Target, an acyl-CoA thioesterase: MMKFNHSLPVQIRFNDTDPAQHVNNSVYQEYLDLGRLAYFRKVMGRTMVFNDLSLVIASIKIDFFKPVLLSDRIRVETRITTLGNKSLEMVQQVVRAGEEEPCAVGTTVLVCFDYRHQRSEVIPERWREKINRFEGAV

Starting design, a 70-residue minibinder: SFEVTPGARKVSEKTRRIGNRRARLTLYRNPDGTYEILLRFEDIPWLVVHFRGAPSEAEVLRAAESYRLQ

In silico complex, binder last:
């Protein structure tokens, strides 16, 4: 079972749900976005933009497993699972309080990108060191 | 990765406006009866957005149409 060192509680809003009070599948990406931003703030101390470099999403996949209800208390757990040369993979899950099995799982590839020169770049060593310190250099 | 579920059958492929961008949405039905959708923007060819496991066509379409770039 994958271990997560970062968790963000998320408040479900009435407008997140349909008439049956299930969270719309369209809203899960917003929860994942919140978790991802909080993760980078915690791990790197900044947003995803450093010295003209940023981490941009190259792919995102969201798997839906079970519904979340308006009355549920949820959290988003976030982990970087792979550090490549110019890219990284991140896994996130939406989980109900008191449960281990996710309601949804997000899998994201982020690429280090220089938007001034419009090209991918090698992930800076400072970023790599901070991620490894947080995740245990796995 | 970007690959659809093995055995998925294409249901439709349409170009739609999502936000201010044109995107191709390719909808599949999986062997387990769930739906998945692949979303590709015409002006961002490297970006792939993939939603999988929705119980209905309407739900997976809504998820894709609600996607907003960071």
């Amino acid at each position: 079972m994958m271990k997560f060192n970062h968790s963000l509680p998320v408040q479900i809003r009435f407008n997140d749900t349909d008439p049956a009070q299930h969270v719309n599948n369209s809203v899960y990406q917003e929860y994942l976005d919140l978790g991802r931003l909080a993760y980078f703030r915690k791990v790197m101390g900044r947003t995803m933009v450093f010295n003209d470099l940023s981490l941009v999403i190259a792919s995102i996949k969201i798997d839906f497993f079970k519904p979340v209800l308006l009355s549920d208390r949820i959290r988003v757990e976030t982990r970087i699972t792979t550090l490549g040369n110019k890219s990284l993979e991140m896994v996130q899950q939406v989980v109900r309080a008191g449960e281990e099995e996710p309601c949804a799982v997000g899998t994201t590839v982020l690429v280090c990108f220089d938007y001034r020169h419009q090209r991918s770049e090698v992930i800076p060593e400072r970023w790599r060191e901070k991620i490894n310190r947080f995740e245990g250099a796995v | 990765s970007f690959e659809v579920t093995p055995g998925a059958r294409k249901v439709s492929e349409k170009t739609r406006r999502i936000g201010n961008r044109r995107a191709r949405l390719t909808l599949y039905r999986n062997p387990d009866g769930t739906y998945e959708i692949l979303l590709r923007f015409e002006d961002i060819p490297w970006l792939v957005v993939h939603f999988r496991g929705a119980p209905s066509e309407a739900e997976v379409l809504r998820a894709a149409e609600s996607y907003r770039l960071q």

The site centres on a target strand running from Val56 to Phe64, where hydrophobic Ile57, Ile60, Ile62 and Phe64 mix with charged Lys61 and Asp63. Nearby, the target offers Asn25, Ser26, Gln29 and Asp33 in helices, and Val111 and Phe113 in a strand. The binder's fourth strand pairs with the central target strand through backbone hydrogen bonds. All structures and outcomes here come from computational prediction, with none measured in a laboratory.

## Step 1: R52Y and E59L

Q: Do R52Y, in the binder's pairing strand, and E59L, in its helix, undermine what the starting design does well?

A: Yes, predicted binding falls sharply, and both are dropped. Binder Arg52 forms a salt bridge with target Asp63 and backbone bonds with target Ile62 and Phe64, while binder Glu59 only grazes target Asn25. The variant cannot be placed reliably, so its contacts are unknown, though losing the salt bridge is a plausible cost.

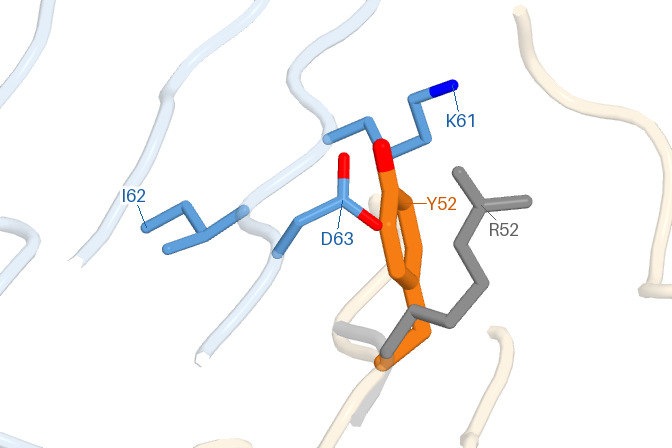
R52Y laid onto the earlier pose near target Lys61, Ile62 and Asp63, with the old side chain gray, the new one orange and target residues blue. Only one of the repeated predictions is pictured each time, with dashes for its possible hydrogen bonds; the text follows the consensus of the predictions, so the two can differ.

## Step 2: A54V and Y67F

Q: Would A54V, in the pairing strand, and Y67F, in a loop, count as affinity-maturing swaps?

A: Yes, predicted affinity improves, and both carry forward. Binder Val54 rests against target Asn25 and Phe64, which alanine hardly reaches. Binder Phe67 sheds a hydroxyl but keeps tyrosine's contacts with target Gln29 and Ile60. Either swap may improve hydrophobic packing, although binder Val49 eases off target Ile60.

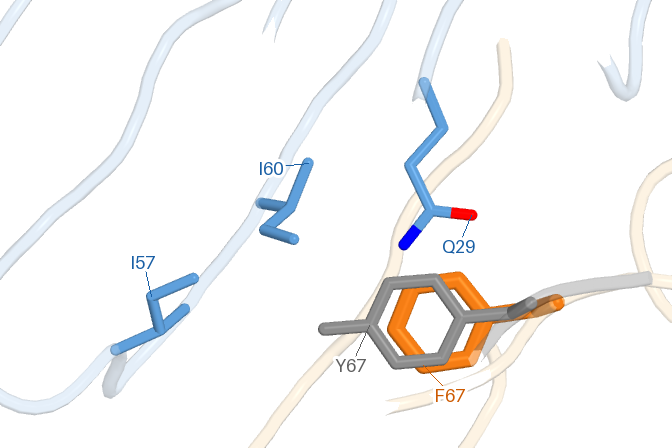
Y67F beside target Gln29, Ile57 and Ile60.

## Step 3: W46Y and L47F

Q: Do the loop swaps W46Y and L47F reduce binding?

A: No, predicted binding holds, but without a gain neither is kept. Binder Phe47 adds target Ser59 to leucine's contacts with Ile57 and Ala58. However, binder Tyr46 touches target Ala58 less than tryptophan does, and binder Arg68 loses its backbone bond to target Gln29. Gains and losses may cancel.

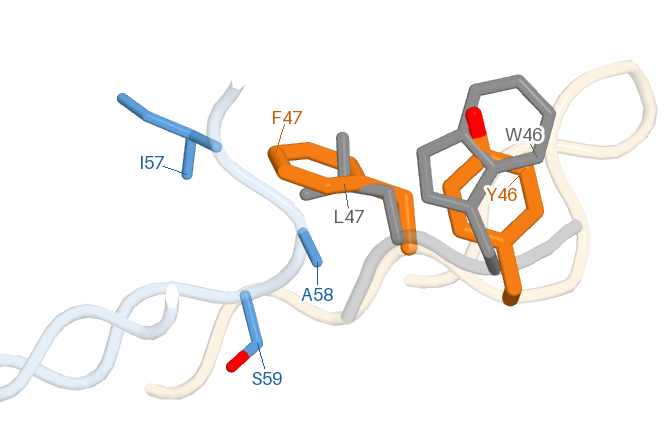
L47F and W46Y beside target Ile57, Ala58 and Ser59.

## Step 4: R52K and S66G

Q: Do R52K in the strand and S66G in the helix undermine the best design so far?

A: Yes, modelled binding weakens, and both are discarded. Binder Lys52 keeps the backbone bonds but loses the salt bridge to target Asp63, suggesting that positive charge alone is insufficient. Binder Gly66, like serine, only brushes the target and may loosen the helix. Binder Val54 also loses its packing against target Asn25.

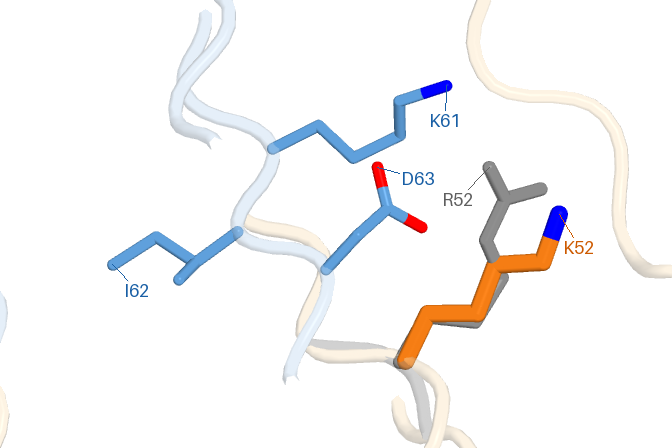
R52K beside target Lys61, Ile62 and Asp63.

## Step 5: H50L and F67L

Q: Would H50L in the strand and F67L in the loop mature affinity?

A: No, computed affinity stays flat, and the pair is set aside. Binder Leu50 preserves histidine's backbone bonds and its contact with target Lys61. Binder Leu67 loses target Ile60, but binder Phe2 and Val49 now meet that residue, perhaps compensating.

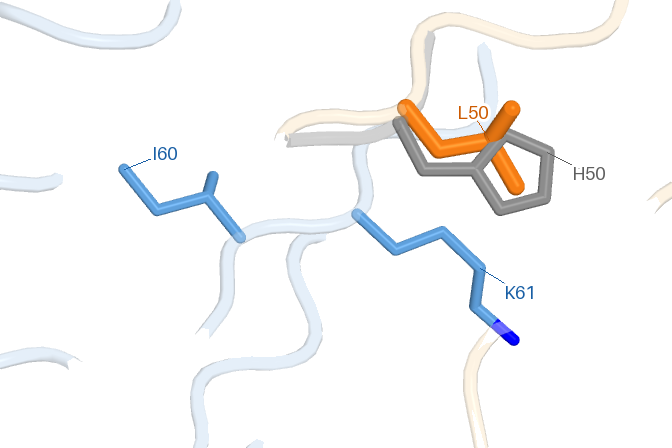
H50L beside target Ile60 and Lys61.

## Step 6: F51Y and E59N

Q: Do F51Y in the strand and E59N in the helix reduce binding?

A: No, they increase predicted binding, and both are kept. Binder Tyr51 lies against target Ile62 and Phe64 just as phenylalanine does, and binder Asn59, like glutamate, skims target Asn25. The pair adds a hydroxyl and removes a negative charge, but the unchanged contacts do not explain the gain.

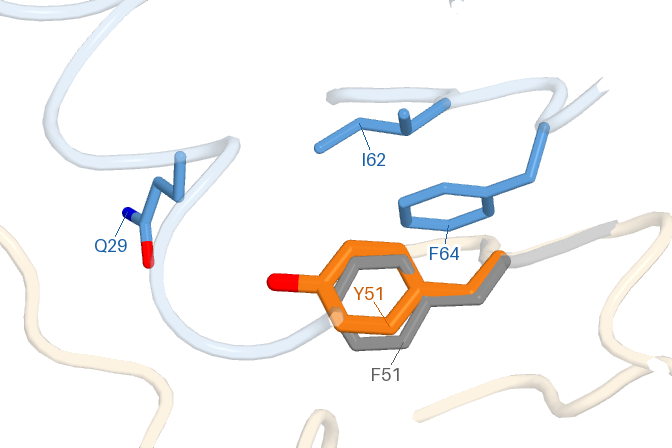
F51Y beside target Gln29, Ile62 and Phe64.

## Step 7: L47I and F67L

Q: Do the loop swaps L47I and F67L undermine what the design already does well?

A: Yes, predicted binding drops steeply, so neither stays. Binder Ile47 keeps target Ala58 but loses Ile57, while binder Leu67 loses target Ile60 and scarcely reaches Gln29. F67L is tolerated in step 5, which casts suspicion on isoleucine's branching near the backbone, though the surrounding sequence differs too.

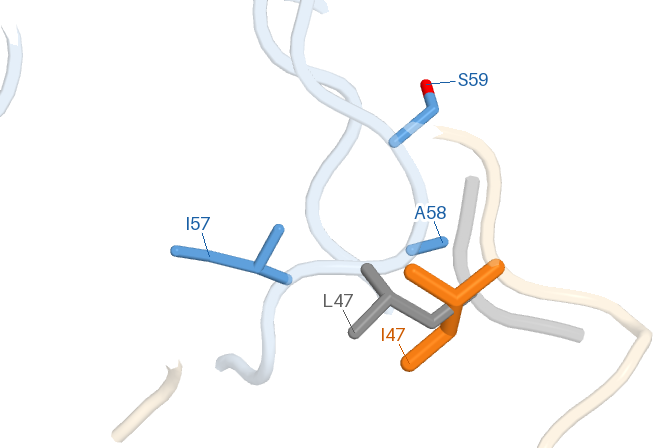
L47I beside target Ile57, Ala58 and Ser59.

## Step 8: L47P and H50L

Q: Would L47P in the loop and H50L in the strand be considered affinity-maturing?

A: Yes, modelled affinity rises, and both join the best design so far. Binder Pro47 keeps target Ile57 while giving up Ala58, and binder Leu50 retains histidine's contacts. Elsewhere, binder Trp46 gains target Val111, and binder Phe2 gains target Ile60 and Lys61. Proline may hold the loop in a helpful shape, but its effect is not isolated.

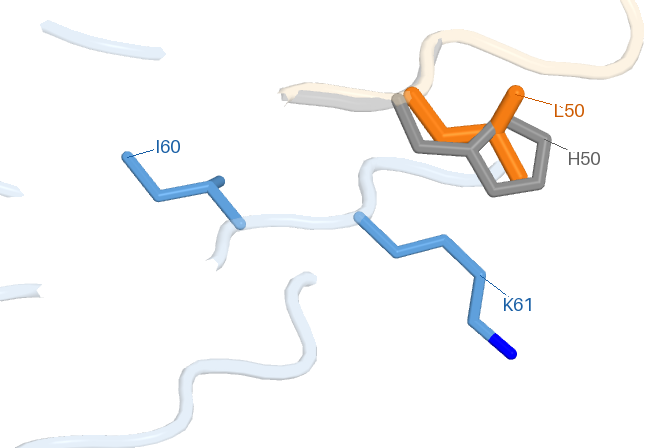
H50L with target Ile60 and Lys61.

## Step 9: R52L and G53L

Q: Do the neighbouring strand swaps R52L and G53L reduce binding?

A: Yes, predicted binding is far weaker, and both are rejected. The binder shifts: its Leu52 touches target Ile62 without arginine's salt bridge or backbone bonds, and its Leu53 takes over the bond to that isoleucine. Binder Phe2 leaves target Ser59, Ile60 and Lys61. New contacts around target Phe113, Tyr115 and Gln118 apparently cannot compensate.

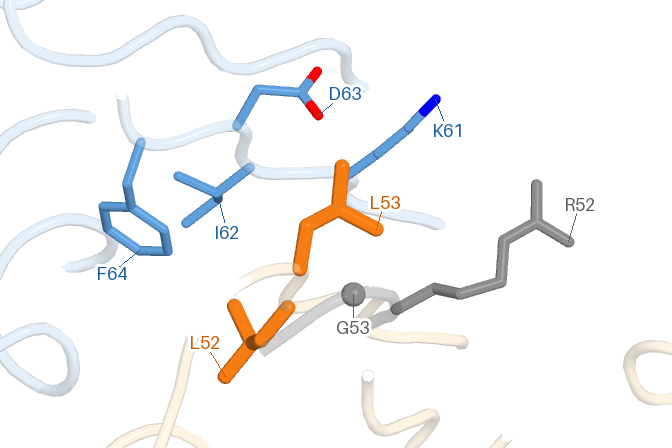
R52L and G53L near target Lys61 through Phe64, with the old binder laid onto the new pose.

## Step 10: G53N and V54S

Q: Do G53N and V54S, both in the strand, undermine the best design so far?

A: Yes, expected binding suffers badly, and neither is retained. Binder Ser54 gives up valine's snug fit against target Asn25 and Phe64, and binder Asn53, like glycine, makes only glancing contact. A small polar group probably suits the target's ring poorly, though losing glycine's flexibility could also matter.

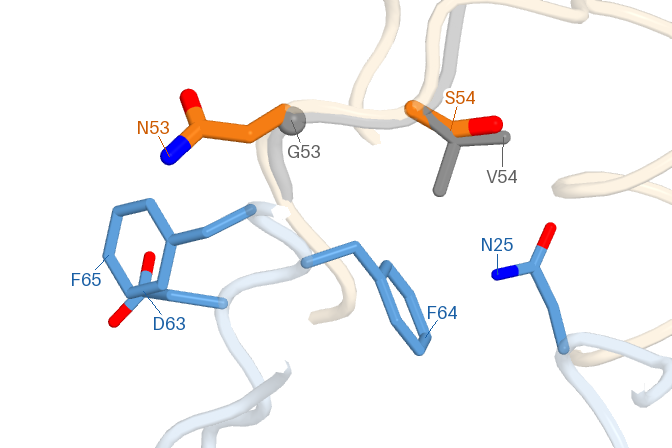
V54S and G53N beside target Asn25, Asp63, Phe64 and Phe65.

## Step 11: F2D and L50D

Q: Would F2D, near the binder's amino terminus, and L50D in the strand mature affinity?

A: No, predicted affinity is about level, and the pair is not adopted. Binder Asp2 abandons phenylalanine's contacts with target Ser59, Ile60 and Lys61, while binder Asp50 keeps the backbone bonds and still meets target Lys61. Either the ring is dispensable, or negative charge near that lysine offsets its loss.

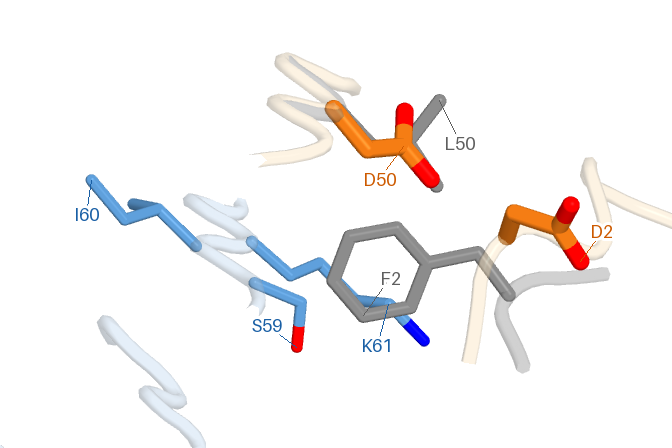
L50D and F2D beside target Ser59, Ile60 and Lys61.

## Step 12: V54N and F67T

Q: Do V54N in the strand and F67T in the loop reduce binding?

A: Yes, computed binding falls greatly, and both are dropped. Binder Asn54 only grazes target Asn25 and Phe64, while binder Thr67 loses target Ile60 and most of its contact with Gln29. Turning two hydrophobic contacts polar probably explains the loss, though their shares cannot be separated.

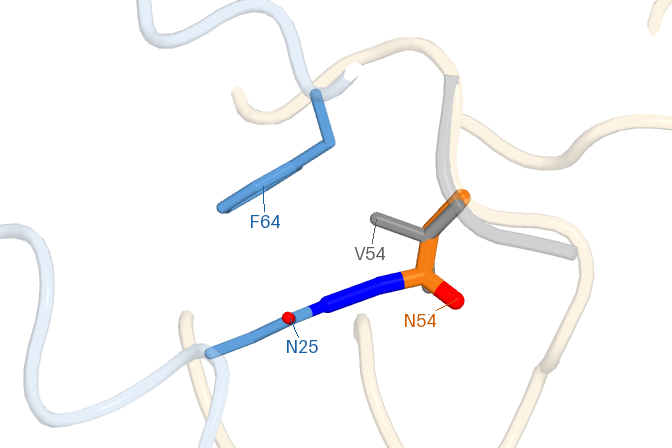
V54N beside target Asn25 and Phe64.

## Step 13: V48R and R68K

Q: Do V48R in the strand and R68K in the closing loop undermine the design?

A: No, predicted binding keeps pace, although neither carries forward. Binder Arg48 still bonds to target Ala58 and Ile60, and binder Lys68 to target Gln29. These bonds use the binder's backbone, which probably explains why the side chains can change.

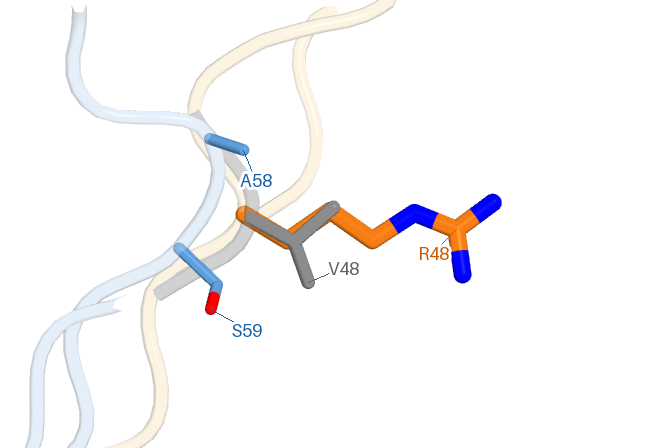
V48R beside target Ala58 and Ser59.

## Step 14: R52Y and A63H

Q: Would R52Y in the strand and A63H in the helix count as affinity-maturing?

A: No, they severely erode predicted affinity and are discarded. In a shifted pose, binder Tyr52 meets target Gln29 and Ile62, without arginine's salt bridge or strand pairing. Binder His63 adds hydrogen bonds and target Phe64 to alanine's contacts with target Asn25 and Ser26. Losing arginine, adding bulk at the helix, or both may displace the binder.

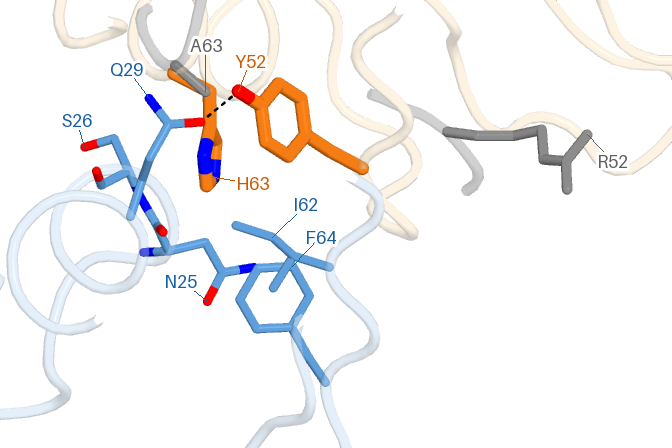
R52Y and A63H near target Asn25, Ser26, Gln29, Ile62 and Phe64, with the old binder laid onto the new pose.

## Step 15: V49I and Y51K

Q: Do the strand swaps V49I and Y51K reduce binding?

A: Yes, modelled binding is much poorer, so neither stays. The pairing slips by a residue, with binder Ile49 and Lys51 taking the backbone bonds of positions 48 and 50. The lost tyrosine ring, which covers target Ile62 and Phe64, may help keep the strands aligned.

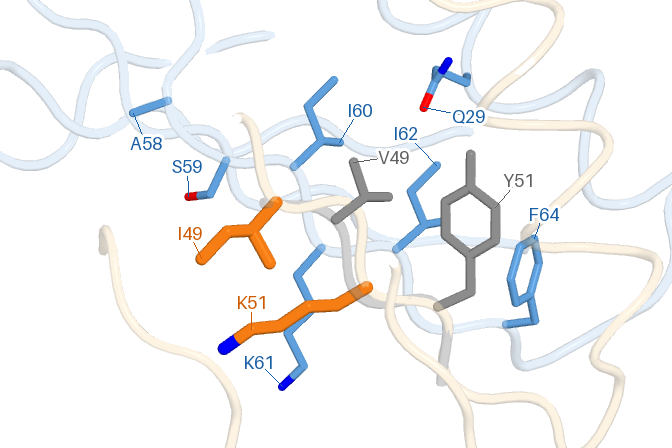
Y51K and V49I near target Gln29, Ala58 through Ile62, and Phe64, with the old binder laid onto the new pose.

## Step 16: P47N and A63S

Q: Do P47N in the loop and A63S in the helix undermine the best design so far?

A: Yes, predicted binding declines heavily, and both are rejected. Binder Asn47 trades packing against target Ile57 for a hydrogen bond to its backbone, and binder Ser63 adds one to the backbone of target Ser26. Binder Trp46 loses target Val111. The new bonds may not repay the lost packing and the cost of shedding water.

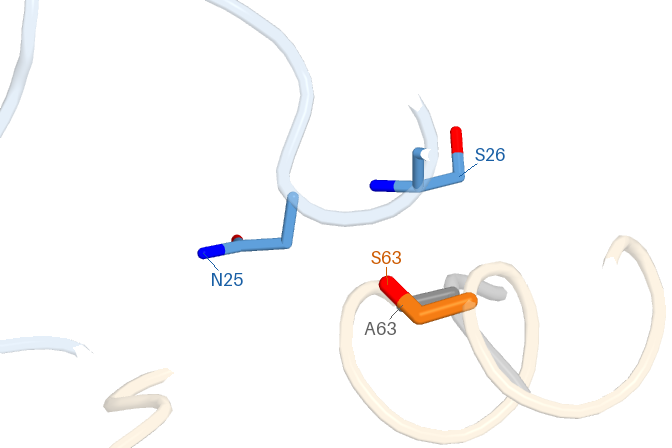
A63S beside target Asn25 and Ser26.

## What the target wants

The best design overall comes from step 8. It carries L47P, H50L, F51Y, A54V, E59N and Y67F, and is predicted to bind far better than the start.

Final design: SFEVTPGARKVSEKTRRIGNRRARLTLYRNPDGTYEILLRFEDIPWPVVLYRGVPSEANVLRAAESFRLQ

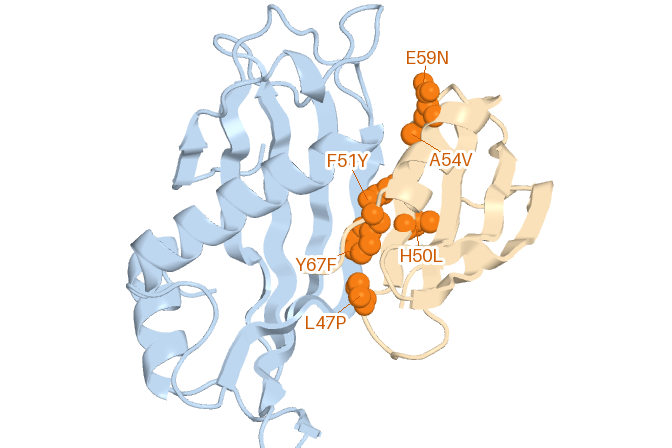
The final complex, with the target pale blue, the binder pale orange and side chains that differ from the start as orange spheres.

The predictions favor a binder strand whose positions 48, 50 and 52 pair with the backbone of target Ala58, Ile60, Ile62 and Phe64. Binder positions 48 and 50 accept quite different side chains. Position 52 appears to need arginine, bridging to target Asp63, since every variant replacing it fares worse.

Around that strand, the predictions favor hydrophobic packing: an aromatic ring at binder 51 against target Ile62 and Phe64, valine at 54 against target Asn25 and Phe64, and phenylalanine at 67 against target Gln29 and Ile60. Binder Trp46 and Pro47 cover the patch around target Ile57 and Val111, and small Ala63 fits against the target's helix.

They disfavor polar replacements at binder 47, 54 and 63, lysine at 51, and changes that shift the strand pairing, even when new hydrogen bonds appear. Because the swaps all come in pairs, each preference at a single position remains an inference.